Reshaping a minibinder against a DUF937 domain-containing protein

A lysine, long and positively charged, stood out among the leucines and methionines of a largely helical binding site. The site belonged to the target, a DUF937 domain-containing protein from Nitrospirota, and its partner was a 67-residue minibinder with three helices.

Target sequence: MGLLDQLGQAAAGMMGGGDKNPVMQAVLGLLGQNSSVGGLSGLVQAFQKNGLGDIVNSWVGTGKNLPISAEQIQQGLGGDLLKQLASQAGLSSEATGGQLANLLPGLIDKLTPDGKMPDTTLIEQGLNLLRGKLG

Starting binder: SEEKIIKSFLILLIIFVEFDAEMNGLSRKEAKKKVDRIADELLKKFSDKDRRYIKRIYDRVAKKILN

Predicted complex (target, then binder):
């Protein structure tokens, strides 16, 4: 049994004993292997394509993070995807948009500490370990 | 690499726990302490050698992103 297998098992034990977090489910929906946006890089591109490039680029850059509203989350992701994430999280679309607006600037900034996009596979593998899964 | 995957996991753990703690009304300092506690509980499940290895990665990551 390798170190990553042990880490995933340890994380699964901890997640099973804690409160469910609806924001975590939405994040897994955006950044996971089954994401329709194509992970972190696809998420960034979606915001860029939907007129939110200045905002999302501020999160990837090394400067201050510009804020985003729940309405802009819907603009960047599209209504259908937001509804799907909300359903997976057990929240309304409005609540999901609000929580993502609070989380995404810091999440993307911390995942891009040198202003560079990380390997998408590494993000997915880290998420799978956090959920207590490999691969 | 294995180390890069562990770094990714630890970054995400820090972000998730910190965000959840702050959403439940904990101060930034209280959230940071909770992150450290959860990491320590995770590490208790490993041998001394593996615990030290993962702890080094955690300390480096936490220094970078817990500001």
């Amino acid at each position: 049994m390798g170190l990553l297998d042990q880490l995933g098992q340890a994380a699964a034990g901890m997640m099973g004993g804690g409160d469910k977090n609806p924001v975590m489910q939405a994040v897994l929906g955006l950044l996971g292997q089954n994401s329709s946006v194509g992970g972190l890089s696809g998420l960034v591109q979606a915001f860029q394509k939907n007129g939110l490039g200045d905002i999302v680029n501020s999160w990837v850059g090394t400067g201050k993070n510009l804020p985003i509203s729940a309405e802009q989350i819907q603009q960047g992701l599209g209504g259908d995807l937001l509804k799907q994430l909300a359903s997976q999280a057990g929240l309304s679309s409005e609540a999901t948009g609000g929580q993502l607006a609070n989380l995404l600037p810091g999440l993307i900034d911390k995942l891009t500490p040198d202003g560079k996009m990380p390997d998408t596979t590494l993000i997915e593998q880290g998420l799978n370990l956090l959920r207590g899964k490999l691969g | 690499s294995e180390e890069k995957i562990i770094k990714s996991f630890l970054i995400l753990l820090i972000i998730f726990v910190e965000f959840d703690a702050e959403m439940n009304g904990l101060s930034r300092k209280e959230a940071k302490k909770k992150v450290d506690r959860i990491a320590d509980e995770l590490l208790k499940k490993f041998s001394d050698k593996d615990r030290r290895y993962i702890k080094r990665i955690y300390d480096r990551v936490a220094k970078k992103i817990l500001n």

All structures, and all judgments of whether a swap helped, hurt or preserved binding, were computed rather than measured.

At the start, the binder's I15 and I65 touched that lysine, K110. The binder's first helix supplied most of the interface, laying I5, I6, F9, L12, L13, F16 and F19 against mainly nonpolar surface, while its I38, L42 and F46 met the target stretch from L3 to M14. Each design was made from, and compared with, the best one so far, called the parent sequence.

1. Should D50Q be made, the prediction ran, recognition of the target would continue essentially unaltered. In the binder's third helix, aspartate and glutamine both lay against target L3. A leucine offers no partner for a charge, which may explain why removing one mattered little. The parent sequence was kept.

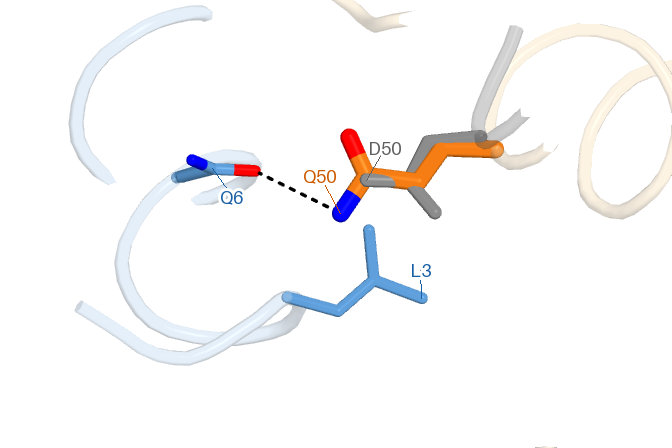
D50Q beside target L3 and Q6, with the old side chain gray, the new one orange and target residues blue. In every panel, a dashed line is a polar contact in that particular model; the discussion ignores those that don't recur across predictions.

2. Carrying K45W, the binder was predicted to attach with about equal firmness. In the second helix, lysine had touched target A10 and hydrogen bonded to its backbone. Tryptophan gave up the bond and spread across target Q9, A10 and G13. The broader contact brought no clear benefit and was not retained.

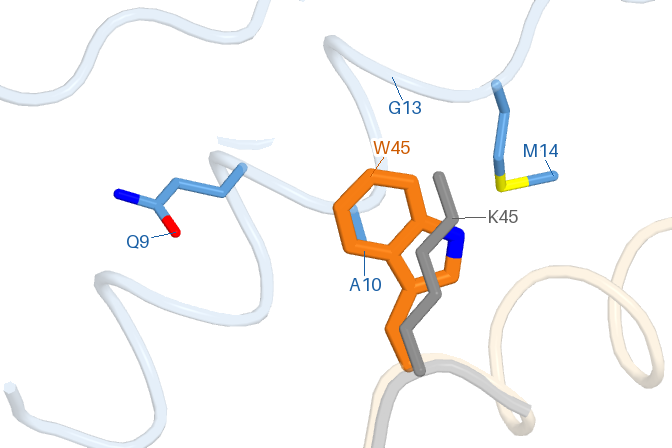
K45W with target Q9, A10, G13 and M14.

3. There was reason to expect that K45H made binding neither stronger nor weaker. Histidine stayed against target A10 without the hydrogen bond or tryptophan's extra reach, suggesting that the bond had contributed little. The parent sequence stood.

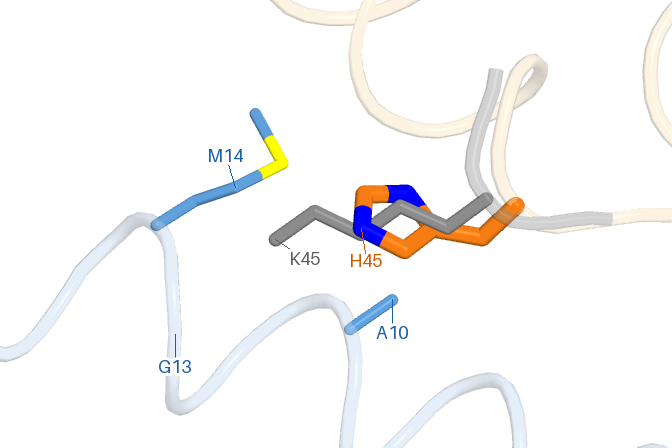
K45H near target A10, G13 and M14.

4. Should S8A be made, recognition was expected to remain much the same. The first-helix serine had hydrogen bonded to the backbone of target L122, whereas alanine only grazed L122 and G126. Binder R28 also came near the like-charged target K110. Hydrogen bonds compete with water, so losing one can cost little. Serine stayed.

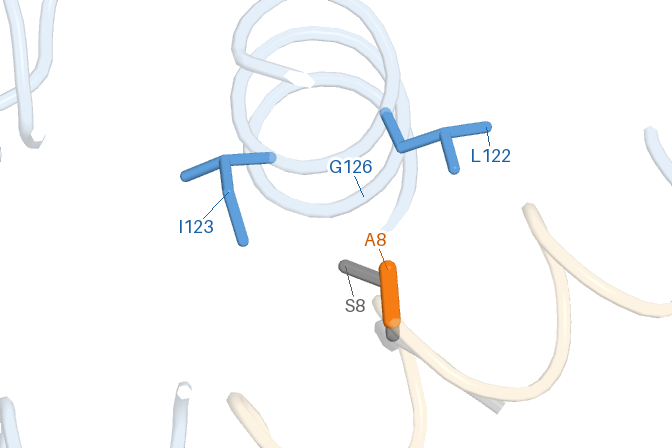
S8A with target L122, I123 and G126.

5. Carrying D50N, the binder was modelled as attaching about as firmly as before. Asparagine preserved both the approximate shape of aspartate and its contact with target L3, again suggesting that the charge was dispensable. The swap was not adopted.

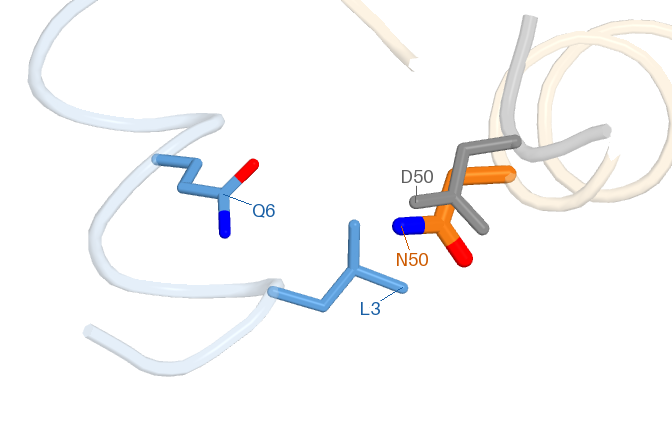
D50N beside target L3 and Q6.

6. There was reason to expect that K4V with K45N left binding about as strong. Valine took over the first-helix lysine's contact with target L122. Asparagine lost the hold on target A10 and merely brushed Q6, while binder L42 and I54 reached target A11 and L3, respectively. Position 45 appeared tolerant, and neither swap was kept.

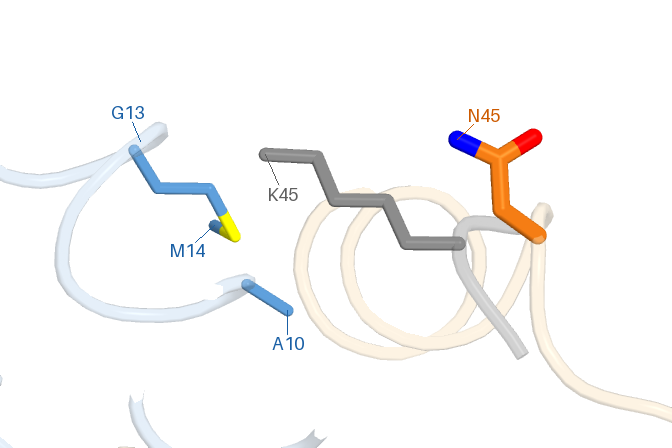
K45N near target A10, G13 and M14.

7. Should F9R and Y53M be made, recognition was predicted to deteriorate. Binder F9 had nestled among target L7, A11, L129 and L130, and Y53, in the third helix, had touched target L3. The new complex could not be modelled reliably. Placing charged arginine among leucines was a plausible cause, although the swaps were not separated. Both were discarded.

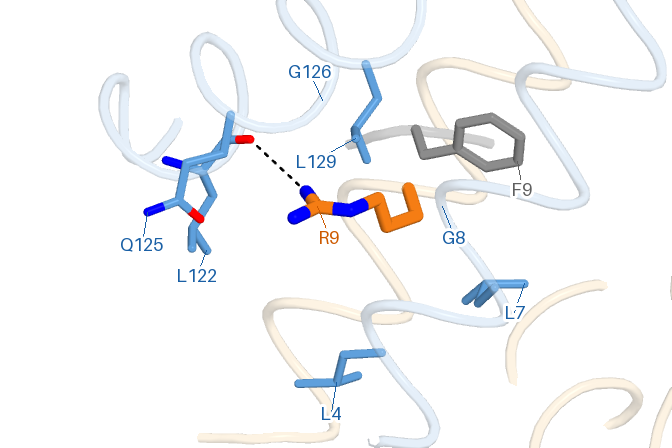
F9R with target residues including L4, L7, G126 and L129.

8. Carrying F19L, the binder was expected to attach with similar firmness. Late in the first helix, phenylalanine had met target V23, N102 and L103; leucine met M24, L103, L107 and K110. Binder L42 also lost target L7. One largely nonpolar contact patch had apparently been traded for a comparable one, and the parent sequence remained.

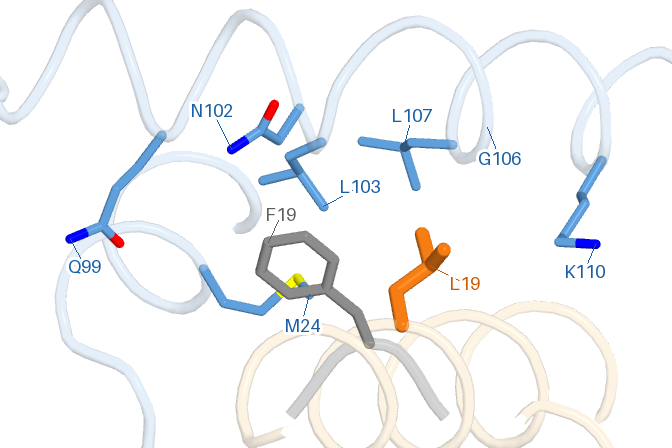
F19L among target M24, N102, L103, L107 and K110.

9. There was reason to expect that S8G with L12I made binding weaker. Glycine lost the hydrogen bond to target L122, and residue 12 shifted from target G126 and L127 to L127 and L130. Binder F19 lost target V23, although binder K4 gained a salt bridge to target D119. Glycine may have loosened the first helix, or isoleucine, which branches next to the backbone, may have fitted poorly. Neither was retained.

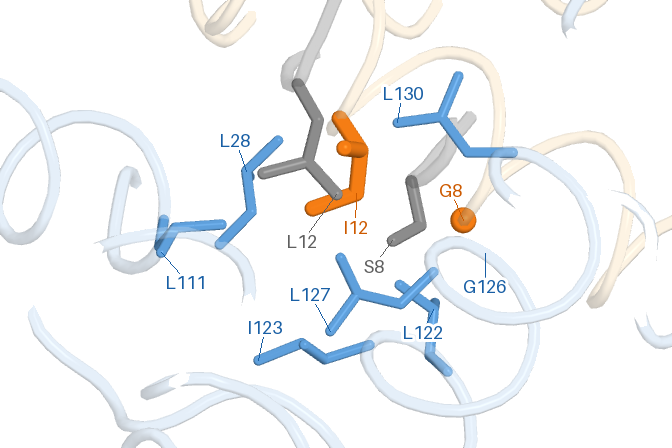
S8G and L12I with target L122, G126, L127 and L130.

10. Should I5V and F16Y be made, recognition was predicted to improve. Valine kept target L4 and Q125 but released L129. Phenylalanine had touched target M24 and L130; tyrosine lay against M15 and M24 and hydrogen bonded to Q25. A ring with a polar tip plausibly suited this mixed surface, but the credit could not be divided between the two first-helix swaps. Both entered the parent sequence.

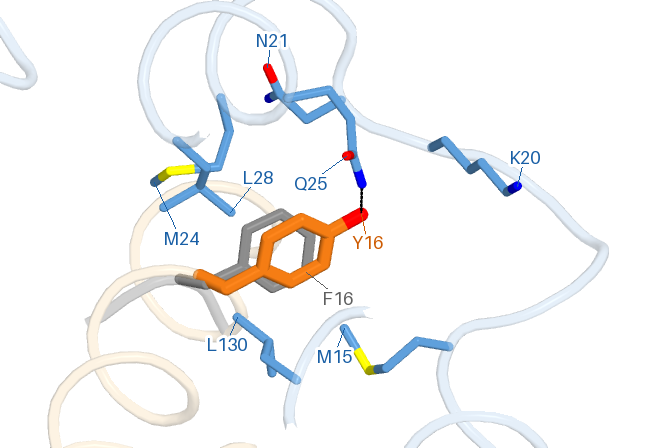
F16Y with target M15, M24, Q25 and L130.

11. Carrying F9I, the binder was predicted to attach more firmly. Isoleucine retained target L7, L129 and L130 and exchanged A11 for G126. Its neighbors adjusted: binder L12 moved from target G126 to L130, binder L13 moved from target L130 to M15, and binder Y16 hydrogen bonded to that methionine's backbone. The smaller side chain may have let the helix settle better. F9I was carried forward.

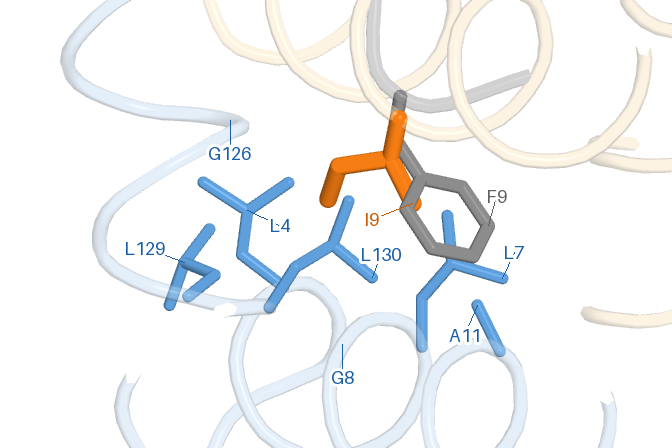
F9I among target L7, A11, G126, L129 and L130.

12. There was reason to expect that L42F made binding much weaker. In the second helix, phenylalanine kept leucine's contacts with target L7, A10 and M14 and added A11, while binder K45 lost target M14. These contacts did not explain so large a decline, though the ring may have been too bulky. Leucine stayed.

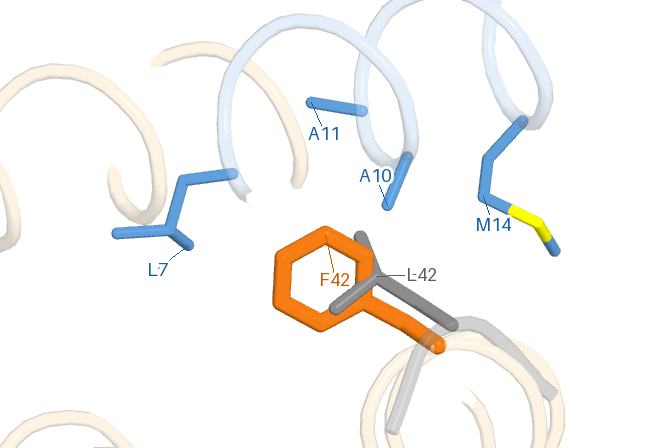
L42F against target L7, A10, A11 and M14.

13. Should I9F and L42F be made together, recognition was expected to deteriorate sharply. Restoring F9 reversed the adjustments of binder L12, L13 and Y16, and F42 touched target L7, A10 and M14 as leucine had. Designs with F42 had thus fared badly with either residue at position 9. The parent sequence was unchanged.

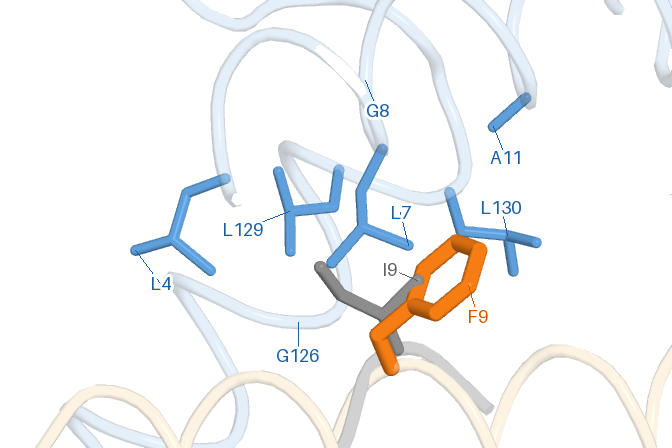
I9F with target L7, A11, L129 and L130.

14. Carrying I9F and L13F, the binder was predicted to attach less firmly. F9 again met target A11 in place of G126, while residue 13, a helical turn away, stayed on target M15. Binder L12 lost target L130, and binder Y16 lost its bond to target M15. Reversal of the favorable F9I was the likelier cause, and both swaps were dropped.

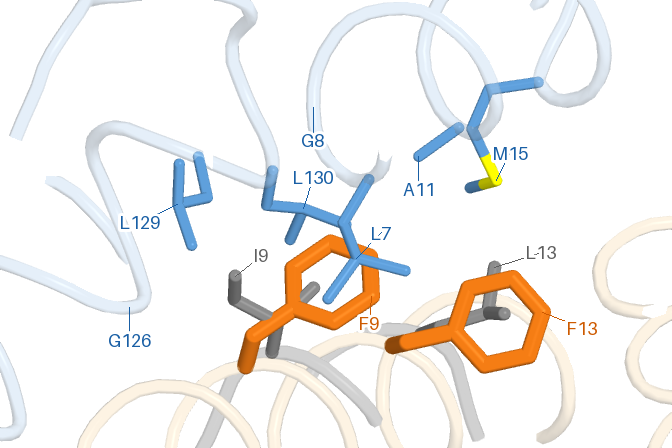
I9F and L13F with target L7, A11, M15, L129 and L130.

15. There was reason to expect that L13F alone made binding neither stronger nor weaker. The ring kept target M15 and added A11. Binder Y16 again lost its backbone bond, this time without evident cost. The comparison pointed to I9F as the liability in the previous design and suggested that this bond was not decisive. L13 remained.

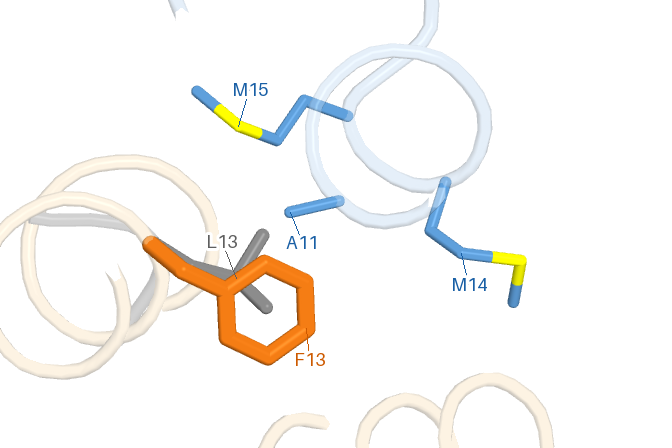
L13F beside target A11, M14 and M15.

16. Should K64W be made, recognition was predicted to deteriorate. This third-helix lysine had formed a salt bridge with target D114. Tryptophan instead leaned on target K110 and P113, and the bridge from binder E18 to target K110 also disappeared. Nonpolar contact seemed a poor substitute for paired charges here, and lysine was kept.

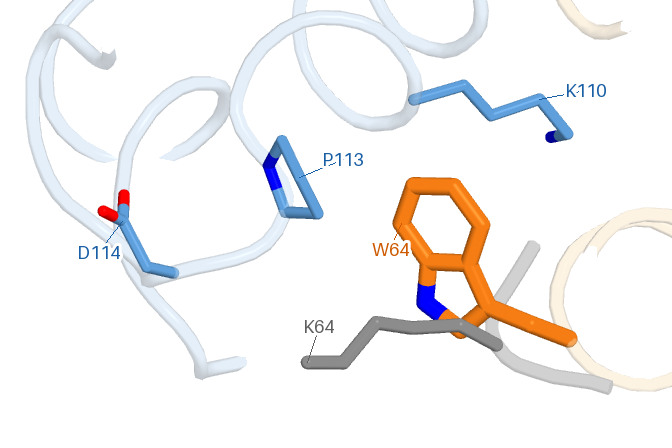
K64W with target K110, P113 and D114.

17. Carrying V5A and F19L, the binder was expected to attach more firmly. Alanine kept target L4 and released Q125. Leucine left target N21 and N102, retained L103, and reached M24, G106, L107 and K110. Binder K4 gained a salt bridge to target D119, while binder I15 lost target M24 and L107. Because F19L had been neutral in an earlier parent sequence, the gain could have come from V5A, the pairing or the changed surroundings. Both swaps were adopted.

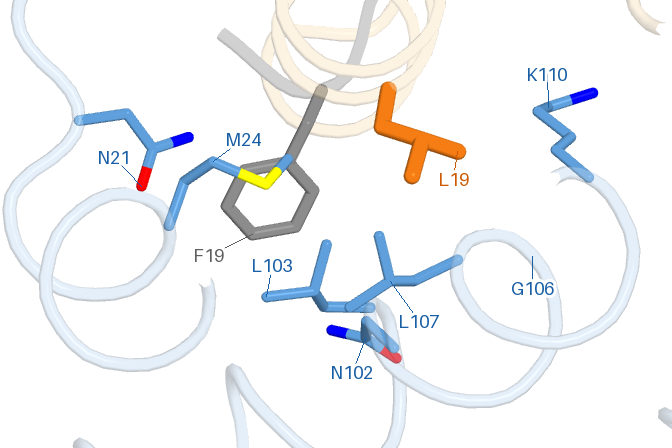
F19L among target M24, L103, G106, L107 and K110.

18. There was reason to expect that L12V made binding far weaker. Valine still touched target G126, L127 and L130, so the local contacts did not explain the drop. Farther off, binder E2 and I6 lost target L4, and the bridge to target D119 broke. A shorter side chain, branched next to the backbone, may have seated the first helix less well. Leucine was retained.

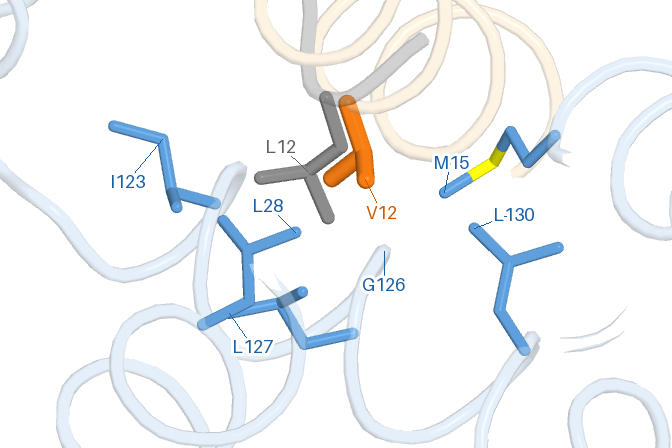
L12V against target G126, L127 and L130.

19. Should A5H and I15V be made, recognition was expected to deteriorate. Histidine extended from target L4 to Q125 and L129, and valine kept isoleucine's partners, target K110 and L111. Binder Y16 gained a hydrogen bond to target Q25, and binder E22 a salt bridge to target K110. These gains left the decline unexplained; a polar ring among leucines or a looser fit at position 15 might have contributed. Neither swap was kept.

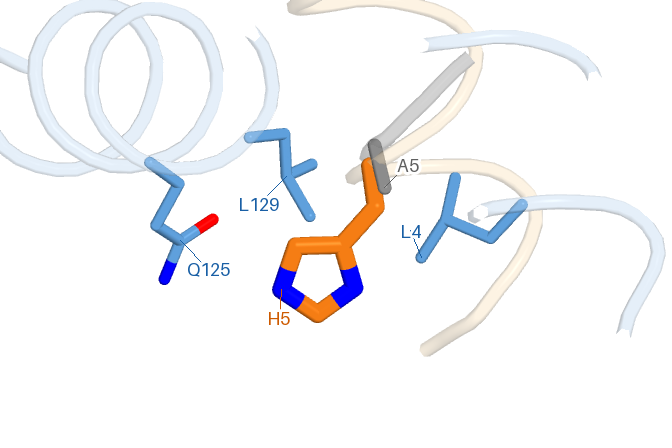
A5H with target L4, Q125 and L129.

Design 17 was the best overall and was predicted to bind far better than the start, from which it differed by I5A, F9I, F16Y and F19L. Its interface was modelled with confidence.

Final binder: SEEKAIKSILILLIIYVELDAEMNGLSRKEAKKKVDRIADELLKKFSDKDRRYIKRIYDRVAKKILN

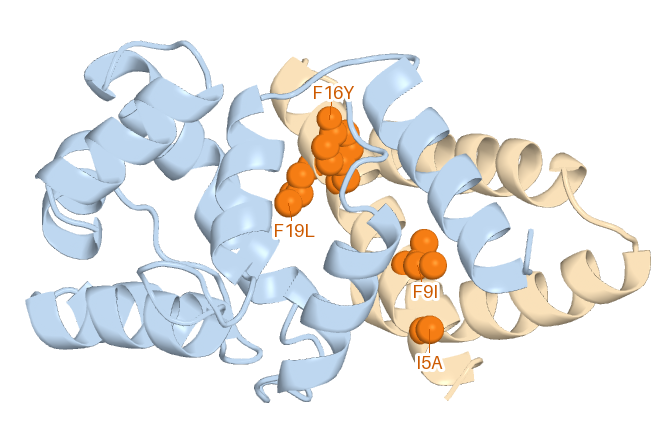
The final complex, with the target pale blue, the binder pale orange and side chains that differ from the start as orange spheres.

The predictions favored an interface carried by the binder's first helix, with nonpolar side chains of moderate size: isoleucine at 9 against target L7 and L129, and leucine at 12 against target G126, L127 and L130. In the second helix they favored leucine at 42, against target L7, A10 and M14. Alanine at 5, tyrosine at 16 and leucine at 19 also belonged to the best design, although each arrived as part of a paired swap. Around this core, binder K4, E18 and K64 complemented target D119, K110 and D114, with the clearest support for keeping K64. Binder positions 13, 45 and 50 tolerated the single swaps tried.

The predictions disfavored phenylalanine at binder positions 9 and 42, valine at 12 and tryptophan at 64. Paired swaps also cast doubt on arginine at 9, glycine at 8, isoleucine at 12, and histidine at 5 with valine at 15. On the whole, they rewarded side chains that fitted the available space, and touching more of the target was no assurance of stronger predicted binding.